Substitutions in a minibinder against an HPr family phosphocarrier protein

A lone arginine, next to a valine on a helix, marks the binding site on this HPr family phosphocarrier protein from Spirochaetota. The site also takes in a second, largely hydrophobic helical patch and a proline-rich C-terminal tail.

Target sequence: MTKMVESMKVFREKTKIKNMNGFHVRPATQIAKEALTFKSLIYFYKNNENTPIDAKSSLDIIANYFAFDDEITIECKGEDAKDAILKIKELVEKEFDFPDAHPVPKF

Starting binder sequence: SSQRERQIAAVEAEIQVLLKLYDKLGKQKYRYQQAAIIAREEIRERPTGEDLAYLRELNRNIRSYDRQIDPVYKRLVVLIAKLKRLQ

Predicted complex (target, then binder):
Amino acid sequence: MTKMVESMKVFREKTKIKNMNGFHVRPATQIAKEALTFKSLIYFYKNNENTPIDAKSSLDIIANYFAFDDEITIECKGEDAKDAILKIKELVEKEFDFPDAHPVPKF
Amino acid sequence: SSQRERQIAAVEAEIQVLLKLYDKLGKQKYRYQQAAIIAREEIRERPTGEDLAYLRELNRNIRSYDRQIDPVYKRLVVLIAKLKRLQ
């Protein structure tokens, strides 16, 4: 029973988005790529909303407009759900840069 | 159907074009945002008029890129919804 329940284990954590431009194209792609490494189902919920947003779909993330400092819930369901939620929460709480972008020169 | 498959391919192609445009505009906006962060960190306790004018100009550029990004984003949302309906 415990192993069957563990394969359907659900972990939920509230967090805040730290990317200053929200989950635009680049952060959405990175989140989806990382989420795809896990077998668990991984969902985002906007604050006080019940619509699951698939964290494995960069297009779903983009379409749902996740902004800086928004409070969201991460939900992971499956055998590796504990590892998944820890990793995805860590990623949500990071600022993503354009690694090849430099500040405009002082004018 | 073959027609539906062609519609999906066309929508996917436009999404890819807009994702690239969003990324290009987003990168330019980010460069101004980083410059603004640096400028704010370098300001002493009492910023000069020149300091404030520079920050104002950086913020003006950020807003200009946001104005270009907004319609690209809105179009992306429409196309993504259309793609989901076709699938």

The binder has 87 residues. Its first helix meets target Val25, Arg26 and the tail, while its second runs from the tail's tip to the patch between target Leu59 and Tyr65. Each step applies substitutions to the running best. All structures and binding outcomes here are computed rather than measured.

Step 1 makes L19A and G26Y, which are predicted to help binding. Binder Gly26 only grazes target Phe98, whereas a tyrosine there rests against Asn21, His24 and Phe98, plausibly filling a gap. Binder Ala19 keeps the leucine's contact with target Val25. Neither substitution is tested alone, and both are carried forward.

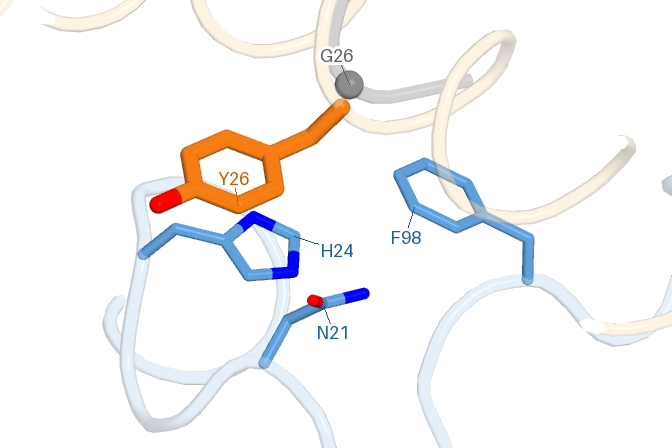
G26Y beside target Asn21, His24 and Phe98, with the old side chain in gray, the new one in orange and target residues in blue. Here and below, any dashes link polar atoms that lie close in one sampled model; the text counts only contacts that most of the models share.

Step 2 puts E45R and Y73H in the binder, which is expected to be on par with the running best. Binder position 45 lies in a loop and makes no lasting target contact. At binder position 73, histidine keeps the tyrosine's hydrogen bond to the target Ile62 backbone and its contact with Tyr65, but loses the backbone bond to Ala63 and the packing against Ile62. The pair is not kept.

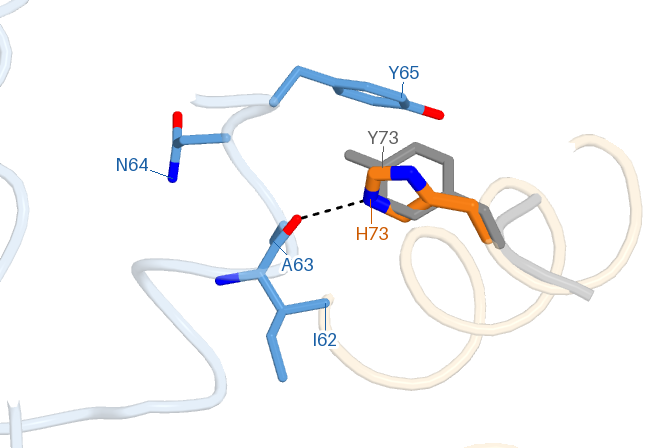
Y73H with target Ile62, Ala63, Asn64 and Tyr65.

In step 3, the binder bearing D23Q, Y26I, Y54W and D70A falls far below the running best in predicted binding. Binder Asp23 pairs with target Arg26 and touches Phe98, while neutral glutamine only lies against Val25. Binder Ile26 also fails to reach Phe98. Binder Trp54 adds target Pro105, and position 70 stays off the interface. The lost charge pair and aromatic contact may outweigh the extra tail packing.

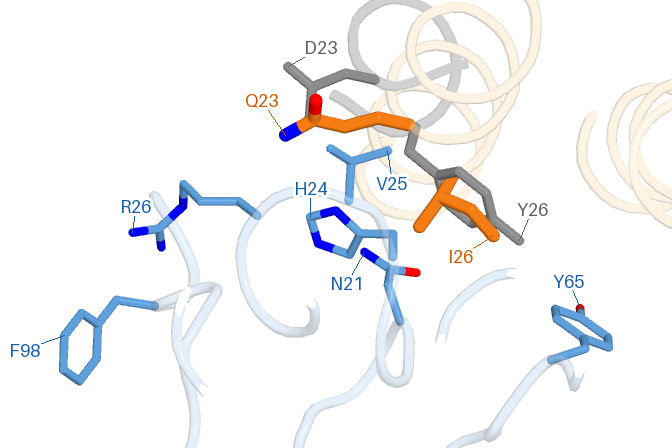
Y26I and D23Q with target Asn21, His24, Val25, Arg26, Tyr65 and Phe98.

For modelled binding, the step 4 set of D23Q, K27M, Y32F and L58A is strongly detrimental. The original residues supply the salt bridge to target Arg26 and contacts with Phe98, Ala101, Val104 and Phe107 along the tail. The variant cannot be placed reliably on the target, so which of these it forfeits is unknown.

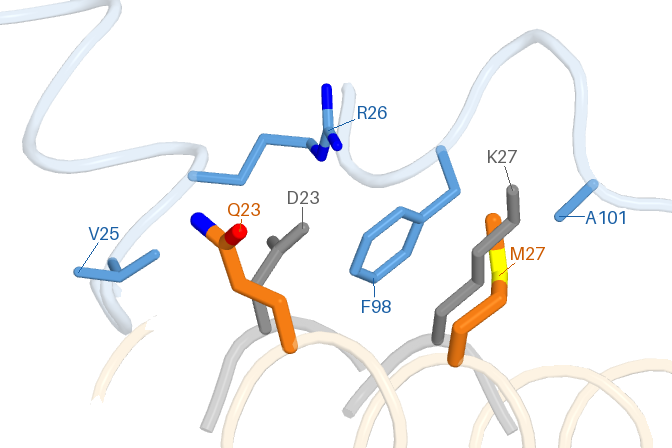
D23Q and K27M laid onto the earlier design's pose, with target Val25, Arg26, Phe98 and Ala101.

With I15W and Y32M in step 5, predicted binding is much lower. In the running best, binder Ile15 just brushes target Leu59 and binder Tyr32 leans on target Val104. No dependable arrangement emerges for the variant, so crowding by tryptophan and loss of the ring at position 32 are only possible explanations.

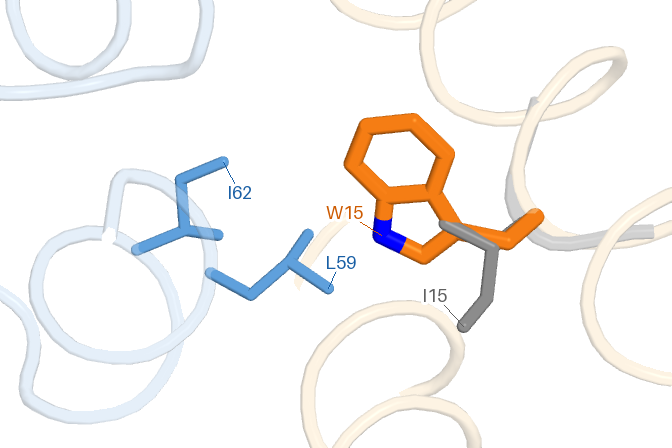
I15W laid onto the earlier design's pose, near target Leu59 and Ile62.

Step 6 tries Y30F and I80T, which are predicted to hurt binding badly. Binder Phe30 retains the tyrosine's contacts with target Asp97, Phe98 and Ala101, though it has no hydroxyl to offer the aspartate. Binder Thr80 still touches target Leu59 but no longer Ala63. Each substitution may mismatch the polarity of its surroundings, but the modest contact changes do not fully explain so large a drop.

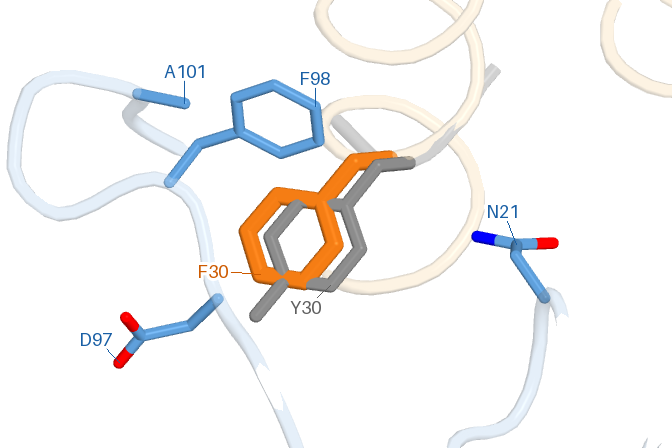
Y30F with target Asn21, Asp97, Phe98 and Ala101.

Step 7 places Y22Q and Y73H in the binder, which is expected to bind better than the running best. Binder Tyr22 lies against target His24 and Val25. Glutamine gives up His24 but adds a hydrogen bond to the Val25 backbone, a role well suited to its amide. Binder His73 holds the backbone bond to target Ile62 and sits against Ile62 and Tyr65. Contacts with target Phe107 disappear, suggesting that the tail's tip is dispensable. Both substitutions are carried forward.

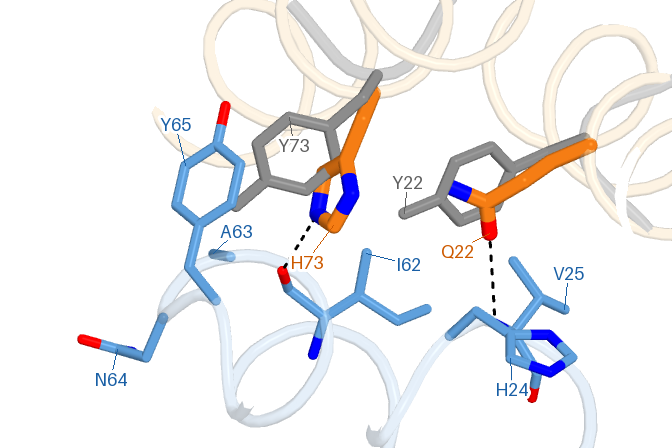
Y73H and Y22Q with target His24, Val25, Ile62, Ala63, Asn64 and Tyr65.

In step 8, the binder bearing I15R and A35L is predicted to underperform the running best. Binder Arg15 loses the isoleucine's faint contact with target Leu59. Binder Leu35 meets target Pro103 and Val104 more fully than alanine does, but the backbone hydrogen bond between binder Arg31 and target Val104 vanishes. The added bulk may be nudging the tail out of place.

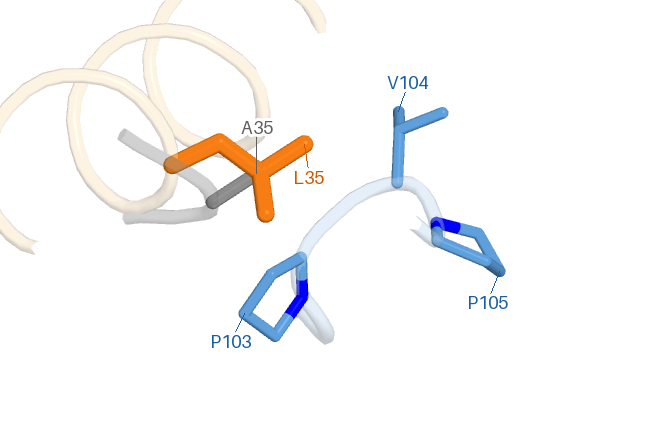
A35L with target Pro103, Val104 and Pro105.

For computed binding, D23G with K27R in step 9 is detrimental. Binder Arg27 keeps the lysine's contacts with target Phe98 and Ala101 and adds a salt bridge to Asp100. Binder Gly23, however, cannot pair with target Arg26, and glycine tends to destabilize a helix. The new charge pair apparently does not make up for this.

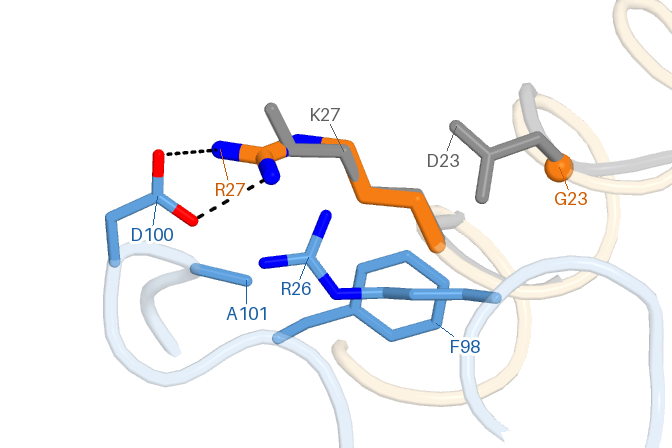
K27R and D23G with target Arg26, Phe98, Asp100 and Ala101.

With R31Q and Y54D in step 10, predicted binding is steady. Binder Gln31 preserves the arginine's hydrogen bonds to the backbone of target His102 and Val104, while shedding its packing against Pro103 and Val104. Binder Asp54 scarcely reaches target Lys106, on which the tyrosine rests. Neither original side chain appears essential, and the running best is unchanged.

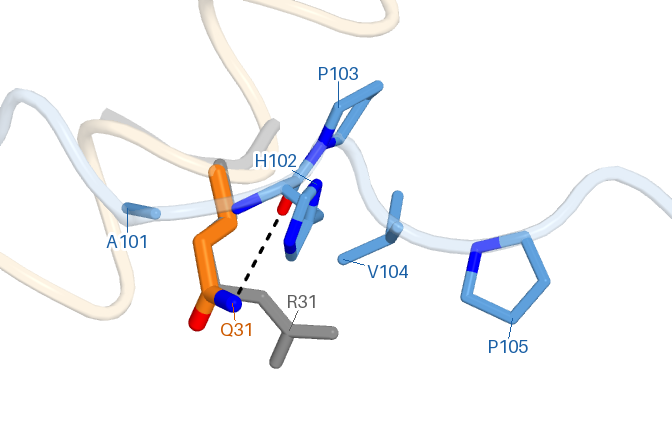
R31Q with the target tail from Ala101 to Pro105.

Step 11 makes A10E, A19L, K27E and R31I, which together are predicted to help binding. Binder Ile31 trades the hydrogen bonds at that position for packing along target Ala101, His102, Pro103 and Val104, a mostly nonpolar stretch that plausibly suits it. Binder Glu27 keeps target Phe98 but leaves Ala101, the restored binder Leu19 stays on target Val25, and binder Glu10 is away from the interface. Binder Glu42 also gains a salt bridge to target Lys106. All four substitutions are carried forward, with their separate contributions unknown.

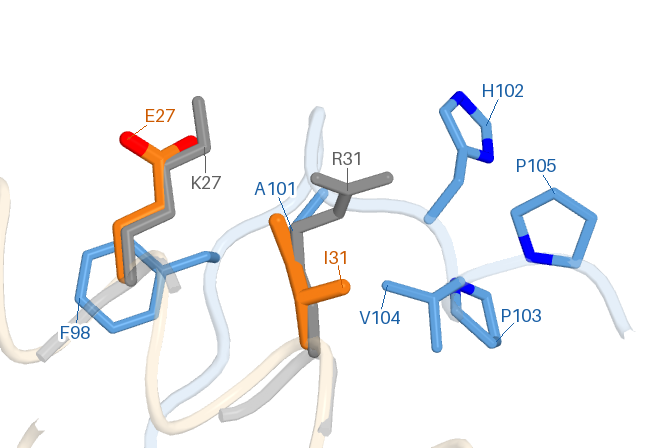
R31I and K27E with target Phe98 and Ala101 through Pro105.

Step 12 puts L19N, K29Y, Y32I and Q34I in the binder, which is expected to bind far more poorly than the running best. The replaced residues cover target Val25 and Val104, hydrogen-bond to Asn21 and skim Pro103. Disturbing both the helical site and the tail may be too much, but there is no trustworthy model of the complex to confirm it.

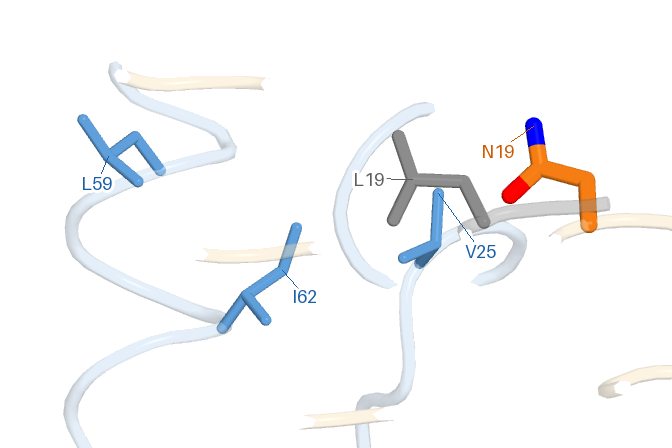
L19N with target Val25, Leu59 and Ile62.

In step 13, the binder bearing L19I, E27Y, I31Y and E42R trails the running best in predicted binding. Binder Ile19 still meets target Val25, but binder Tyr27 exchanges target Phe98 for Ala101, and binder Tyr31 holds none of the isoleucine's tail contacts. Reversing the charge at binder position 42 removes the salt bridge to target Lys106. A looser hold on the tail is the likely cause.

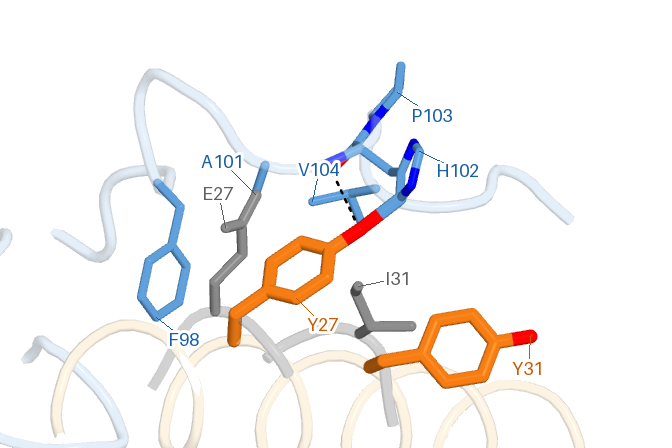
I31Y and E27Y with target Phe98 and Ala101 through Val104.

For modelled binding, the step 14 combination of L19E, E42F, I80L and K84R is strongly detrimental. Binder Glu19 sets a charge against nonpolar target Val25, and binder Gln22 and Asp23 stop packing there. Binder Phe42 swaps the salt bridge to target Lys106 for contact with Phe107. Binder Leu80 keeps target Leu59 but trades Ala63 for Ile62, while binder Arg84 retains the bridge to target Asp60 and adds Ser57 and Leu59. The losses around Val25 and Lys106 may outweigh these additions.

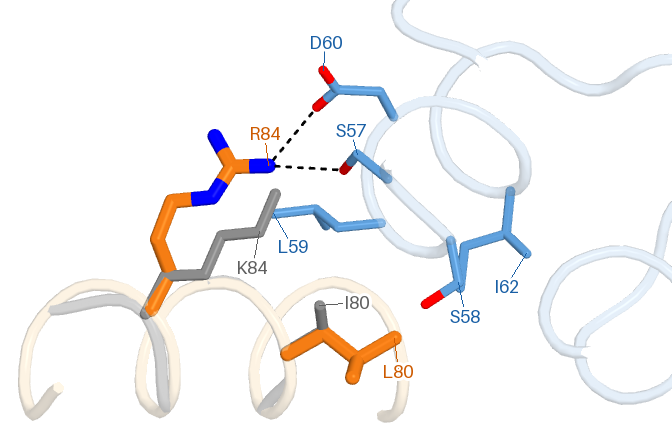
I80L and K84R with target Ser57, Ser58, Leu59, Asp60 and Ile62, the old binder laid onto the new pose.

With L19Q, I37F, L58F and K74S in step 15, predicted binding is much lower. Binder Gln19 still touches target Val25 and binder Ser74 gains a hydrogen bond to target Tyr65, while the two phenylalanines, like the residues they replace, make little or no contact. The whole binder shifts, however, and its Gln22 loses target His24 and Val25, backbone bond included. That may explain the drop, though the source of the shift is unclear.

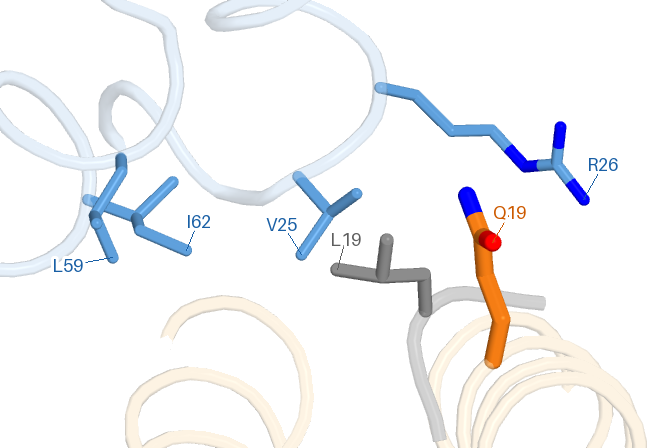
L19Q with target Val25, Arg26, Leu59 and Ile62.

Step 16 tries L19I, D23V, I31H and K84E, which are predicted to hurt binding severely. The variant finds no reliable placement, so any explanation rests on the old contacts. Binder Val23 cannot form the salt bridge to target Arg26, binder Glu84 would face the like charge of target Asp60, and binder His31 would bring a polar ring to the tail.

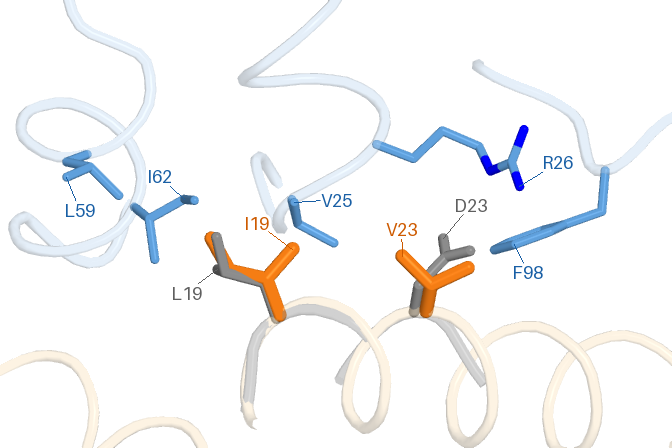
L19I and D23V laid onto the earlier design's pose, with target Val25, Arg26, Leu59, Ile62 and Phe98.

Step 17 places E5Q and H73F in the binder, which is expected to bind about as well as the running best. Binder position 5 lies off the interface. Binder Phe73 loses the histidine's hydrogen bond to the target Ile62 backbone but stays against Tyr65, suggesting that ring packing is enough here. Neither substitution is kept.

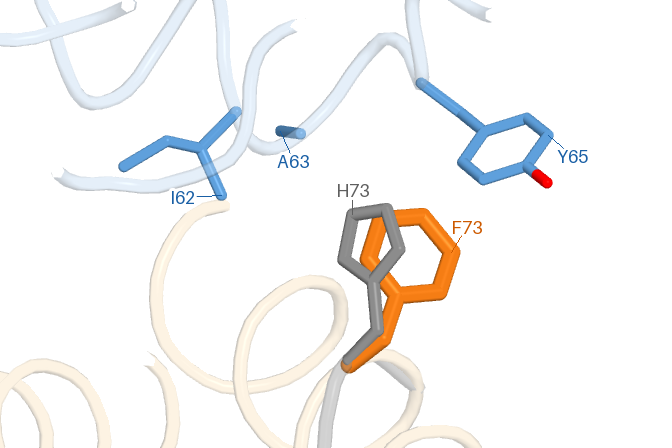
H73F with target Ile62, Ala63 and Tyr65.

In step 18, the binder bearing D23Q and K84L is predicted to fall far short of the running best. The salt bridges to target Arg26 and Asp60 are both gone: binder Gln23 makes no lasting contact, and binder Leu84 rests on target Leu59. The binder slides, pulling its Gln22 away from target His24 and Val25. The two charge pairs probably help hold the helices in register.

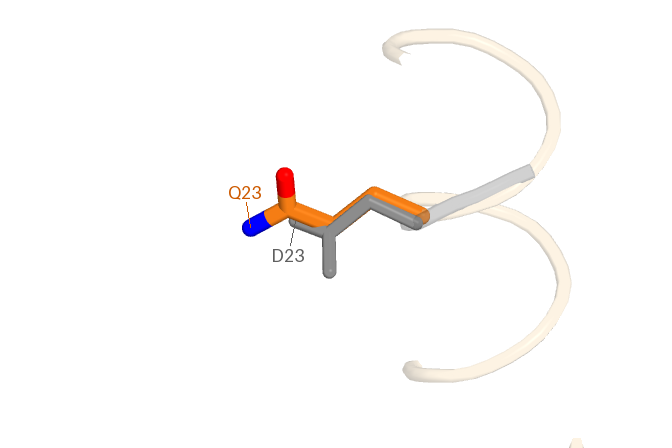
D23Q with the old binder laid onto the new pose and no target residue close enough to draw.

The best design overall comes from step 11 and is predicted to bind far better than the start, with a confidently modelled interface. It carries A10E, Y22Q, G26Y, K27E, R31I and Y73H, and position 19 is back to leucine.

Final binder sequence: SSQRERQIAEVEAEIQVLLKLQDKLYEQKYIYQQAAIIAREEIRERPTGEDLAYLRELNRNIRSYDRQIDPVHKRLVVLIAKLKRLQ

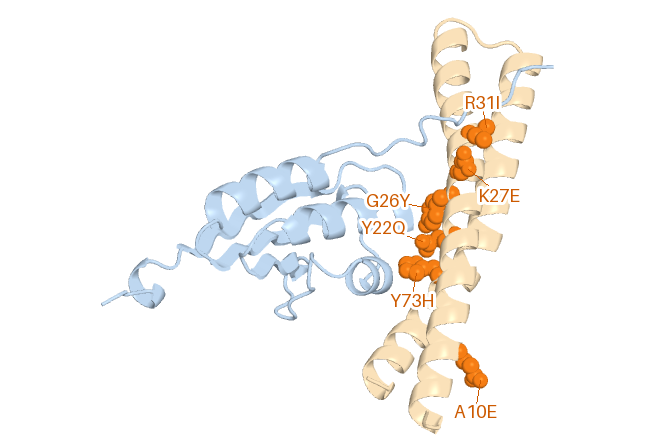
The final complex, with the target in pale blue, the binder in pale orange and side chains that differ from the start as orange spheres.

The predictions favor a binder with two charged anchors: Asp23 facing target Arg26, and Lys84 facing target Asp60. Around target Val25 they favor leucine or alanine at binder position 19 and a backbone-bonding glutamine at 22. Binder Tyr26 spans target Asn21, His24 and Phe98, while binder Lys29 and Gln33 hydrogen-bond to that asparagine. The target's tail is best served by packing from binder Tyr30, Ile31 and Tyr32, with binder Glu42 opposite target Lys106. The hydrophobic patch accepts tyrosine, histidine or phenylalanine at binder position 73 against target Tyr65, and favors binder Ile80 across target Leu59 and Ala63.

The predictions disfavor every variant that replaces binder Asp23, Tyr32, Ile80 or Lys84, as well as those with a polar residue or isoleucine at 19, a large residue at 15 or an aromatic ring at 31. Because the substitutions always come in groups, these are recurring patterns rather than isolated effects.